A nanobody against a Verrucomicrobiota mRNA interferase

The surface this nanobody covers is a patchwork of strands and loops, with greasy side chains, exposed backbone and scattered charges. It belongs to an mRNA interferase from Verrucomicrobiota, possibly just one domain of that protein. Every structure and binding change here comes from a computational model, and none has been observed in the lab.

The target sequence: MNPSVITKINSFEVWLADFGFIGKIRPVLILSIPQENDARNLVVVLPLTSQIRGLRGEVNIGKPKWLPKQSAVNIQGIASIDANKLVRKMGKLTDSQITNIKEKLCEYLSL

The starting nanobody: QVQLVESGGGSVQAGGSLRLSCAASGYISDLYMIGWFRQAPGKEREGVAALYPDFGFPYYADSVKGRFTVSLDNAKNTVYLQMNSLKPEDTALYYCAAGLNDYDDGPPSESDFYWGQGTQVTVSA

Modelled complex:
Amino acid sequence: MNPSVITKINSFEVWLADFGFIGKIRPVLILSIPQENDARNLVVVLPLTSQIRGLRGEVNIGKPKWLPKQSAVNIQGIASIDANKLVRKMGKLTDSQITNIKEKLCEYLSL
Amino acid sequence: QVQLVESGGGSVQAGGSLRLSCAASGYISDLYMIGWFRQAPGKEREGVAALYPDFGFPYYADSVKGRFTVSLDNAKNTVYLQMNSLKPEDTALYYCAAGLNDYDDGPPSESDFYWGQGTQVTVSA
């Protein structure tokens, strides 16, 4: 567990993440805040995609200054990743985007 | 279509240096990733160093950090791997690889990349 990464992570921030040794580096939206007593060294994330399909399970977030392309949050891709796979913080969503993401996530998961 | 041609491989004694080149041609205007993998006999192919042009962030395997440097010459569409302080453990077939898709949420796969033919690097004790 990398303490410097864990102490800097906040929910609804977007971070670059390393999804594998063969080099898929991509932005993810952080859902969970890691804590010292966590059962696993994991963070729950939603991946971002620049391949926007405009279909259920995507939330378009436009092109914030800190992203290179038009992007959507992919709710269907909800996953946990090793917290040590987070590379650097890219930015944070606006309050209205956060509200929309929460609503669509609850709807998708039937919560 | 993307075509990748490696060059610069060869034999060198431990402690020596080599510079690999990979000339990219075809449709390369939207490079997501370009970099280097290697495969030693009997081992799995492993990532060595890569650039992600949209993010400006180099990746290096732990085993090569501080010794290898990856760079890209956009004018020549050529990626380089400068390998310094070479060790016998660096002996492998080195492949250039390129990914052209935008970031998406699919799992990583070697089928997502275009691959060169490889160039052999041999480091003798």
């Amino acid at each position: 567990m990398n303490p410097s990464v864990i102490t800097k992570i906040n929910s609804f921030e977007v971070w670059l993440a390393d999804f594998g040794f063969i080099g898929k580096i991509r932005p993810v939206l952080i859902l969970s805040i890691p804590q010292e007593n966590d059962a696993r060294n994991l963070v729950v994330v939603l991946p971002l995609t620049s391949q926007i399909r405009g279909l259920r399970g995507e939330v378009n977030i436009g092109k914030p200054k800190w992203l290179p392309k038009q992007s959507a949050v992919n709710i269907q891709g909800i996953a946990s990743i090793d917290a040590n796979k987070l590379v650097r913080k890219m930015g944070k969503l606006t309050d209205s985007q956060i509200t929309n993401i929460k609503e669509k996530l609850c709807e998708y998961l039937s919560l | 279509q993307v075509q990748l041609v490696e060059s610069g491989g060869g034999s060198v004694q431990a402690g020596g240096s080599l510079r690999l080149s990979c000339a990219a041609s075809g449709y390369i205007s939207d490079l997501y990733m370009i970099g280097w993998f290697r495969q030693a006999p009997g081992k799995e192919r492993e990532g060595v160093a890569a650039l992600y042009p949209d993010f400006g962030f180099p990746y290096y395997a732990d085993s090569v950090k501080g010794r290898f440097t990856v760079s890209l010459d956009n004018a020549k569409n050529t990626v380089y791997l400068q390998m310094n302080s070479l060790k016998p453990e660096d002996t492998a077939l080195y492949y250039c690889a390129a990914g052209l898709n935008d970031y998406d949420d699919g799992p990583p796969s070697e089928s997502d990349f275009y691959w060169g033919q490889g160039t052999q690097v041999t480091v003798s004790a």

Numbering runs sequentially along each chain, not by an antibody scheme. At the start, the binder's CDR2 reaches the target's L16, I25 and V87, while CDR3 lies along the target's R26 and L48 to S50. A script picks the swaps, always in the binder, and each candidate is built from and compared with the incumbent, the best design so far.

F57Y likely makes the nanobody a tighter binder than the starting design. This CDR2 phenylalanine rests against target V87. Tyrosine keeps that contact, extends to L16, D18 and I25, and hydrogen-bonds to D18. A ring tipped with a hydroxyl seems well suited to a greasy patch with an acid at its edge. This candidate becomes the incumbent.

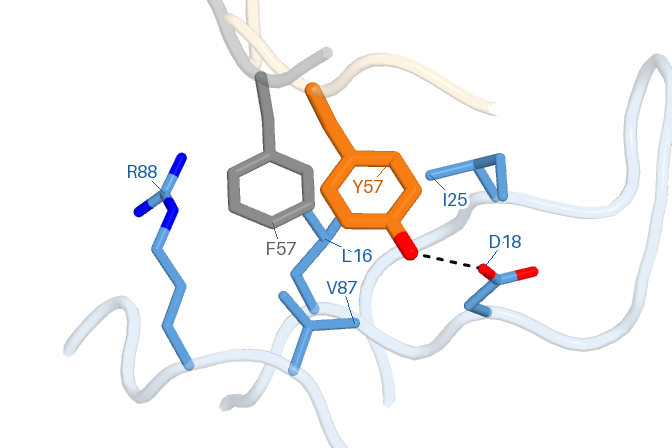
F57Y beside target L16, D18, I25, V87 and R88, with the old side chain gray, the new one orange and target residues blue. The close-ups each come from a single predicted structure, whose polar contacts are dashed; the description keeps to bonds found in a majority of the models.

With Y52K+Y57D+D102Q, the predicted interaction suffers badly. Binder Y52, in CDR2, normally lies against target I25 and hydrogen-bonds to the G23 backbone. Lysine instead pairs with D18 and bonds to the G20 backbone. Aspartate at 57 finds no lasting partner, and glutamine at 102 touches target Q51 without the old bond to S50. The new salt bridge apparently cannot make up for these losses, so Y57 and the rest stay.

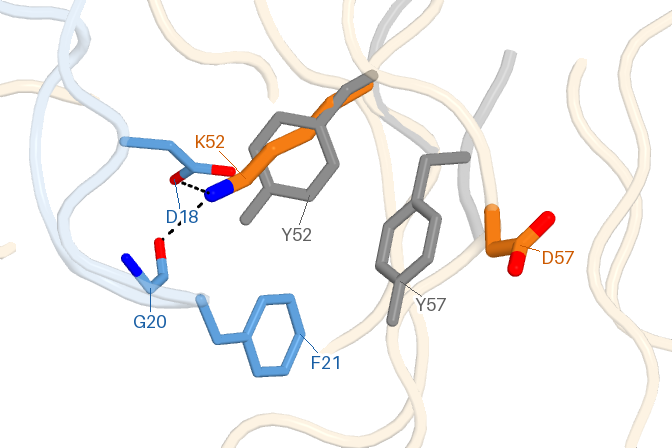
Y52K and Y57D near target D18, G20 and F21, with the old binder overlaid on the new pose.

The computed effect of A50Y+Y52V+P107Y is a reduction in binding. The new tyrosines add contact, position 50 with target I22 and position 107 with F21 and K24. Valine at 52, however, only grazes I25 and cannot reach the G23 backbone, which may outweigh those gains.

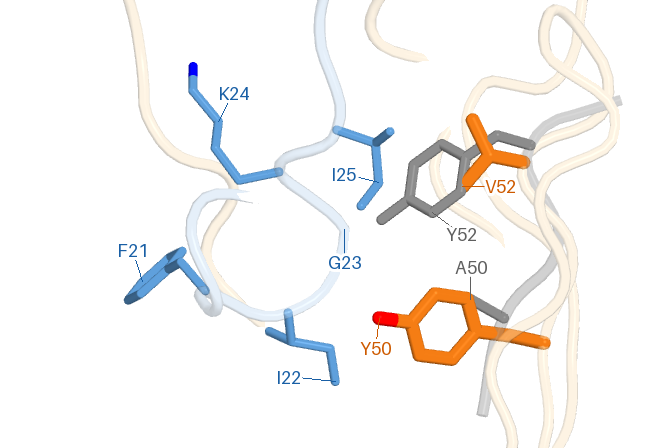
Y52V and A50Y along target F21 to I25.

Y52I+N101E+D104S comes out as affinity-reducing in the model. Isoleucine keeps target I25 but has no way to bond to G23. In CDR3, glutamate at 101 loses asparagine's contact with target K69, while serine at 104 keeps the backbone bond to R26 and trades a bond to T49 for bonds to K24. The swaps' individual effects cannot be separated.

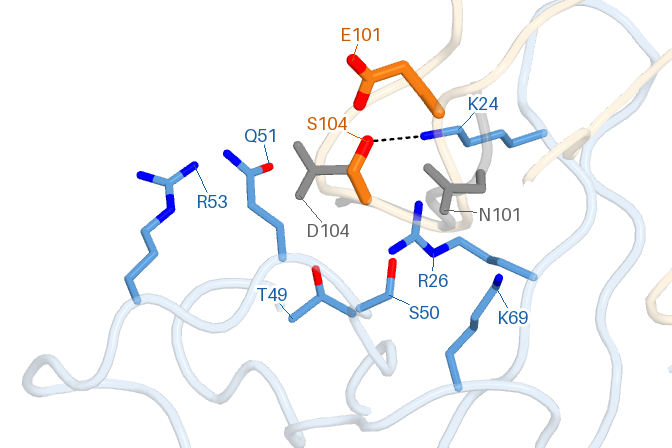
D104S and N101E with target K24, R26, T49, Q51 and K69.

Y52H is predicted to compromise affinity. Histidine still meets target I25, but the G23 bond disappears, along with binder M33's contact with I22 and Y59's with G20. As a lone swap, it suggests that a shorter polar ring cannot stand in for tyrosine here.

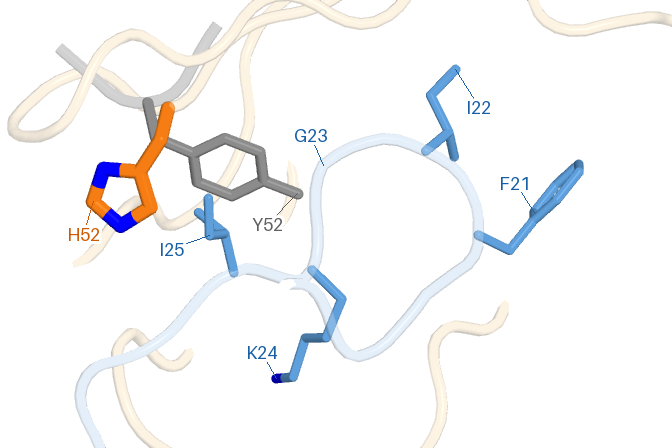
Y52H beside target F21 to I25.

M33I+P108H likely leaves the binder neither tighter nor looser. In CDR1, position 33 shifts from target I22 to F21. Histidine at 108, which has the backbone NH that proline lacks, forms a main-chain bond with I22 and touches K24. Binder Y52 loses its G23 bond, so that loss can apparently be offset. The incumbent stays.

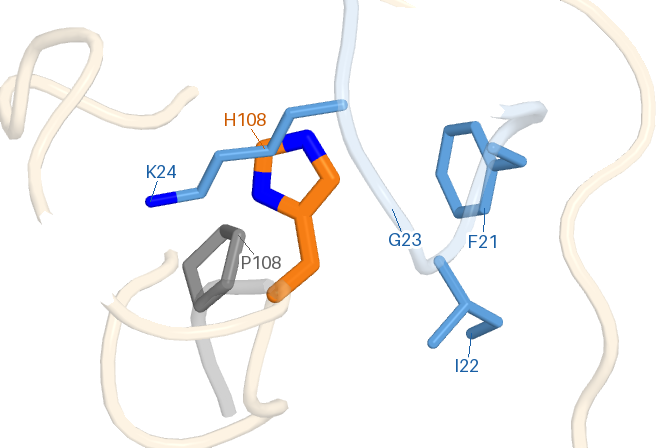
P108H beside target F21 to K24.

The modelled interaction suffers with Y57F+D104E. Phenylalanine retains target L16, I25 and V87 but gives up D18, and the longer acid at 104 loses the bond to target T49. Undoing the first swap plausibly explains at least part of the drop.

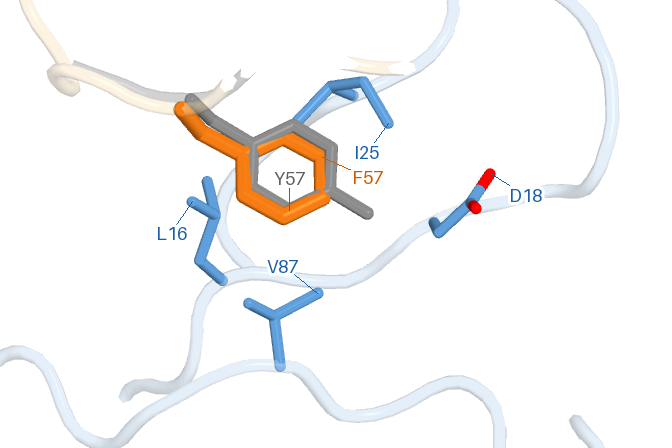
Y57F with target L16, D18, I25 and V87.

The predicted effect of Y57V+D105W+F113W is a large reduction. Valine at 57 reaches target L16 and I25 but neither D18 nor V87. Tryptophan at 105 leans on P47 in place of aspartate's hydrogen bond to N74, and position 113 meets I22 with either ring. Greasy contact seems a poor substitute for the lost polar pairings.

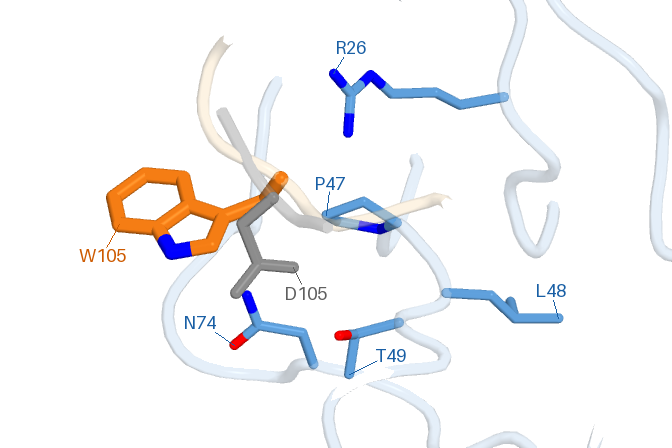
D105W near target R26, P47, T49 and N74.

The model classes Y57T+D105N as affinity-reducing. Threonine merely brushes target L16, V87 and R88, probably too short to cover the patch. Asparagine at 105 leaves target N74 and bonds to R26 instead.

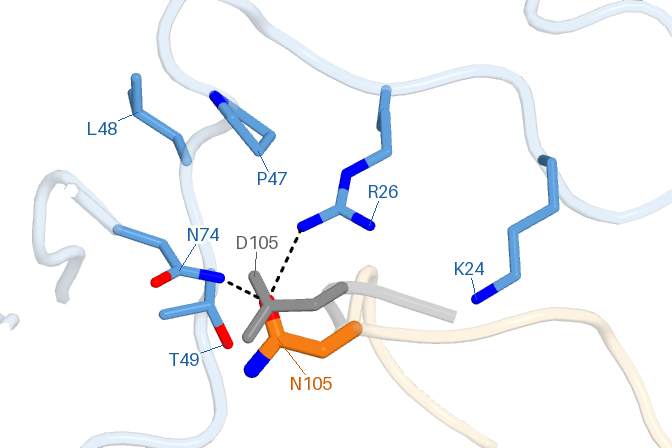
D105N near target R26, P47, T49 and N74.

D54E+N101S is expected to leave affinity about where it is. Glutamate keeps CDR2 against target P68 and is long enough for a salt bridge with K69, while serine at 101 lets go of that same lysine. Gain and loss may cancel, and neither swap is kept.

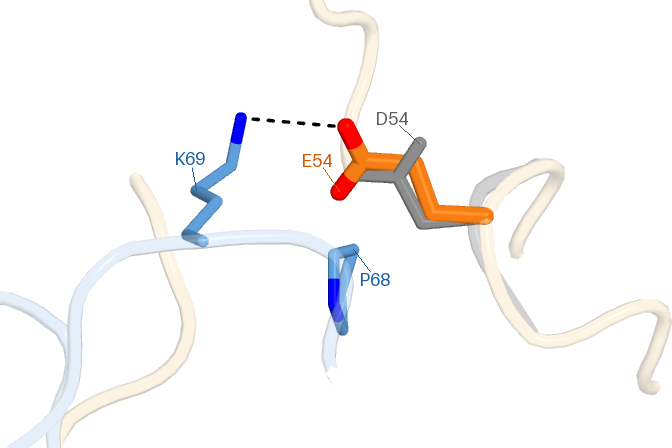
D54E beside target P68 and K69.

A50S+Y52D+G106L likely makes a far looser binder, and the pose shifts. Serine at 50 bonds to the target's F21 backbone, aspartate at 52 abandons G23 and I25 for a salt bridge with K24, and leucine at 106 loses glycine's faint contact with R26. Binder Y32 also drops its bond to the I25 backbone. Once more, a charge pair fails to rescue a design lacking Y52.

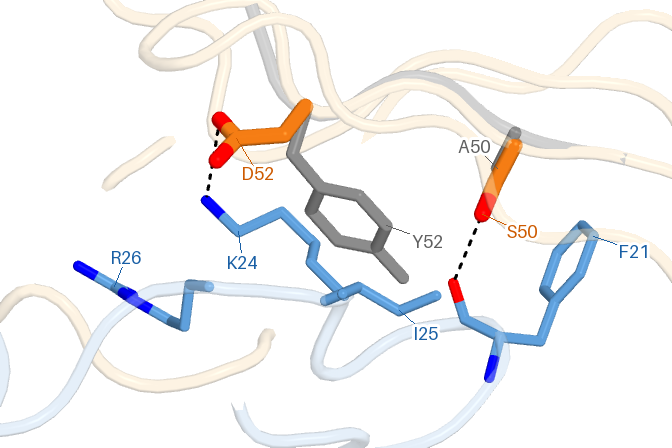
Y52D and A50S near target F21, K24, I25 and R26, with the old binder overlaid on the new pose.

With D54A+F55V+G106V, the computed interaction weakens. Alanine still touches target P68, and valine at 106 has no stable partner. Binder F55 spans target L16, P27, P68 and M90, whereas valine misses P27 and M90. That hydrophobic site probably needs a larger side chain.

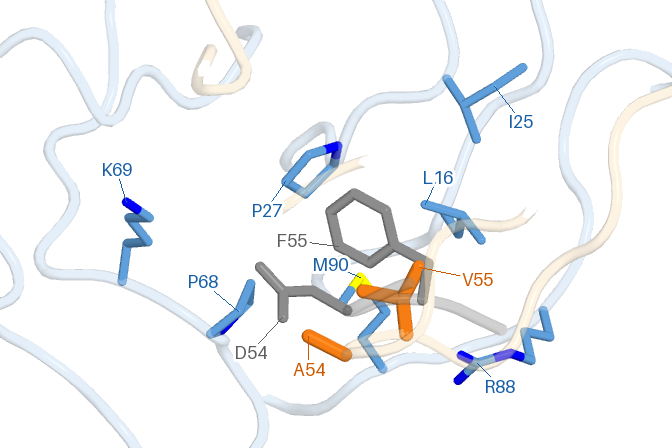
F55V and D54A among target L16, P27, P68 and M90.

The predicted effect of Y57R is a reduction. Arginine forms a salt bridge with target D18 and keeps I25 and V87, but loses L16. Satisfying the acid appears insufficient without the ring's broad coverage.

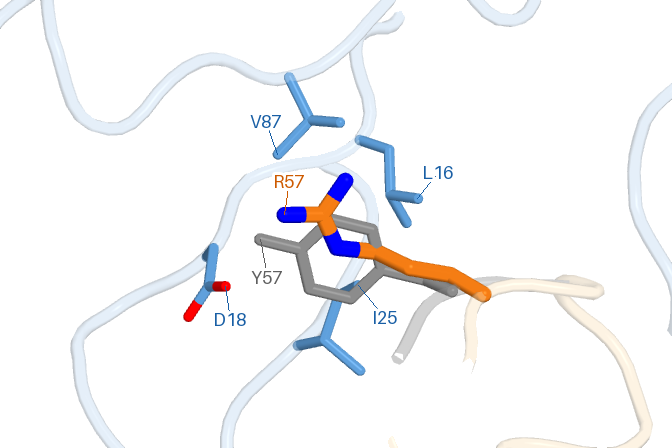
Y57R with target L16, D18, I25 and V87.

D102S+P108I registers as affinity-enhancing in the model. Serine keeps the hydrogen bond to target S50 and moves its other contact from Q51 to K69. Isoleucine extends proline's contact with G23 to K24, and binder D105 picks up P47. CDR3 may simply sit more snugly, though neither swap can claim the credit alone. Both join Y57 in the new incumbent.

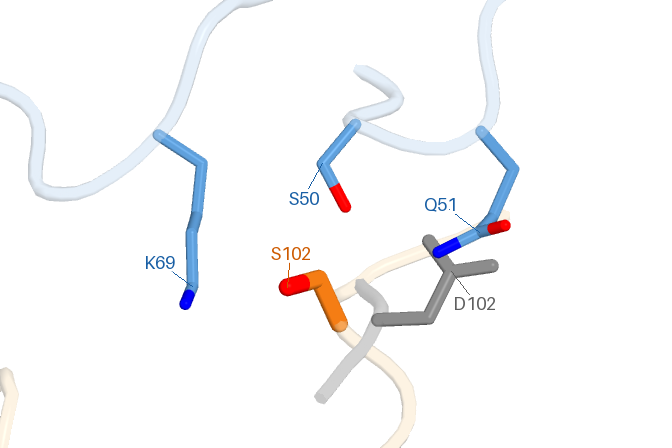
D102S beside target S50, Q51 and K69.

D104Q+I108V is predicted to spare affinity. Glutamine keeps target R26 and Q51 but loses the bond to T49 and a salt bridge with R53, so those may be dispensable. Valine covers G23 and K24 much as isoleucine does. The incumbent is unchanged.

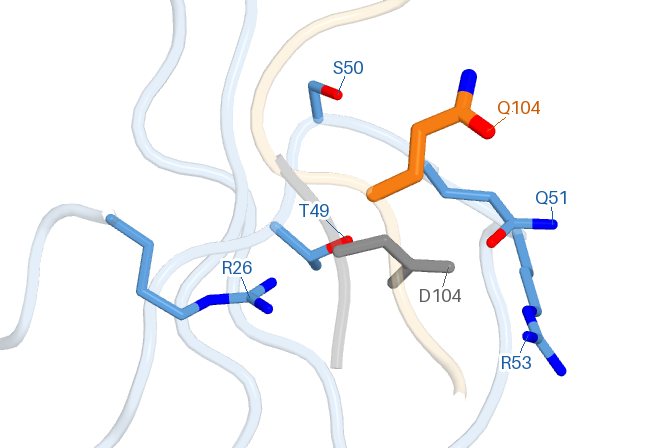
D104Q near target R26, T49, Q51 and R53.

F55I+Y103L likely loosens binding a great deal. Binder Y103 nestles among target R26, P27, L48 to S50, P68 and K69, hydrogen-bonding to S50 and S71. Leucine manages only a backbone bond to R26, and isoleucine at 55 retains just L16. The rings share P27 and P68, so removing both probably hollows out the center of the interface.

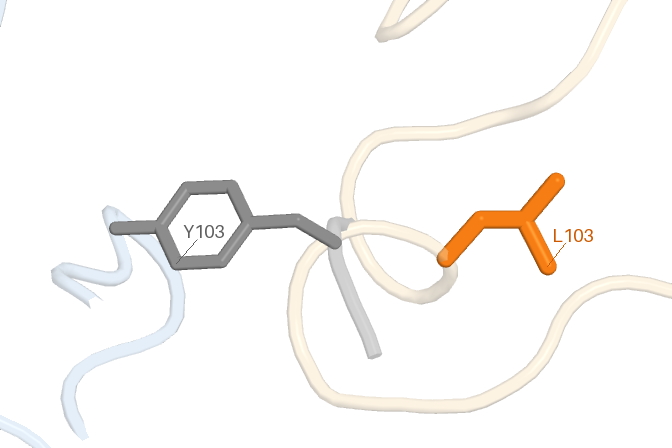
Y103L, with the old binder overlaid on the new pose and no target residue near enough to draw.

The predicted interaction suffers heavily with Y52M+N101V+Y103K. Methionine keeps target I25 without the G23 bond, and valine at 101 settles against Q51. Lysine forfeits all of tyrosine's contacts for a backbone bond to R53, and binder D104 loses R26 and T49. A flexible, charged chain seems ill suited to the ring's site.

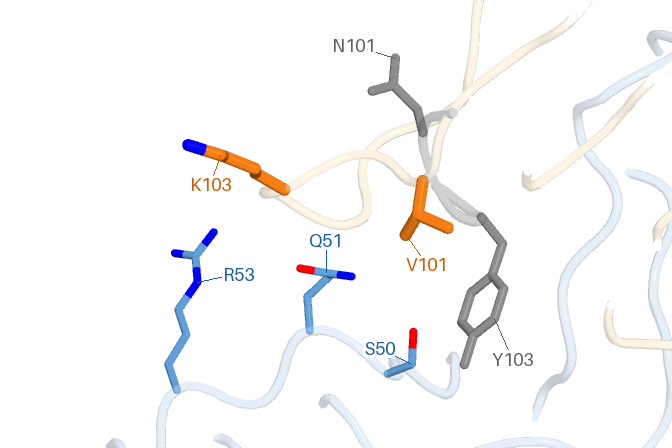
Y103K and N101V near target S50, Q51 and R53.

The computed effect of I28T+D54E+D104S is an improvement. Position 28, in CDR1, has no lasting target contact before or after. Glutamate at 54 again bridges to target K69, and serine at 104 keeps the R26 bond while exchanging T49 and R53 for a hydrogen bond to Q51. These two swaps appeared earlier in neutral and weaker candidates respectively, so context seems to matter, and the contacts do not single out a cause. All three are kept.

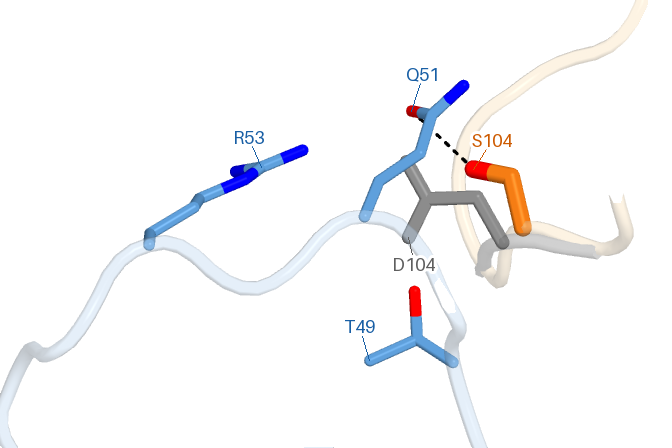
D104S near target T49, Q51 and R53.

That candidate is the best overall. It carries I28T+D54E+F57Y+D102S+D104S+P108I and is predicted to bind far better than the start, with a confidently modelled interface.

The final sequence: QVQLVESGGGSVQAGGSLRLSCAASGYTSDLYMIGWFRQAPGKEREGVAALYPEFGYPYYADSVKGRFTVSLDNAKNTVYLQMNSLKPEDTALYYCAAGLNSYSDGPISESDFYWGQGTQVTVSA

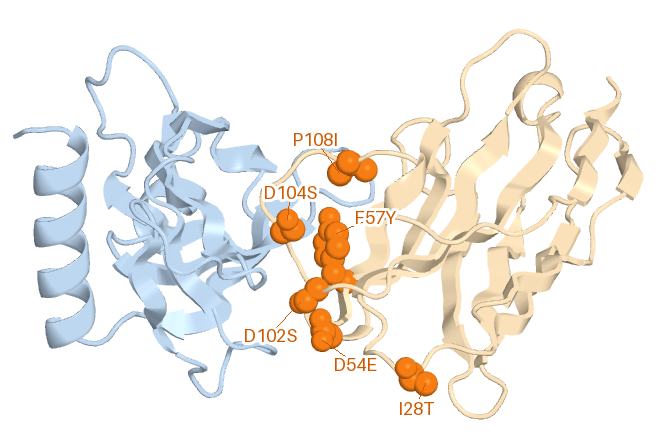
The final complex, with the target pale blue, the binder pale orange and side chains changed from the start shown as orange spheres.

For this target, the predictions favor a core of aromatic binder residues. Tyrosine at 57 covers target L16, I25 and V87 while bonding to D18, and tyrosine at 52 links I25 with the G23 backbone. Single swaps support both. F55 against target P27 and M90, and Y103 against L48 to S50, also look central, though they are only tested alongside other changes.

Around that core, the model favors combinations with glutamate at 54 for target K69, small polar serines at 102 and 104, aspartate at 105 for N74, and a branched hydrophobic residue at 108 over G23 and K24. What it disfavors is shrinking the core rings or trading them for charges, even when a new salt bridge forms.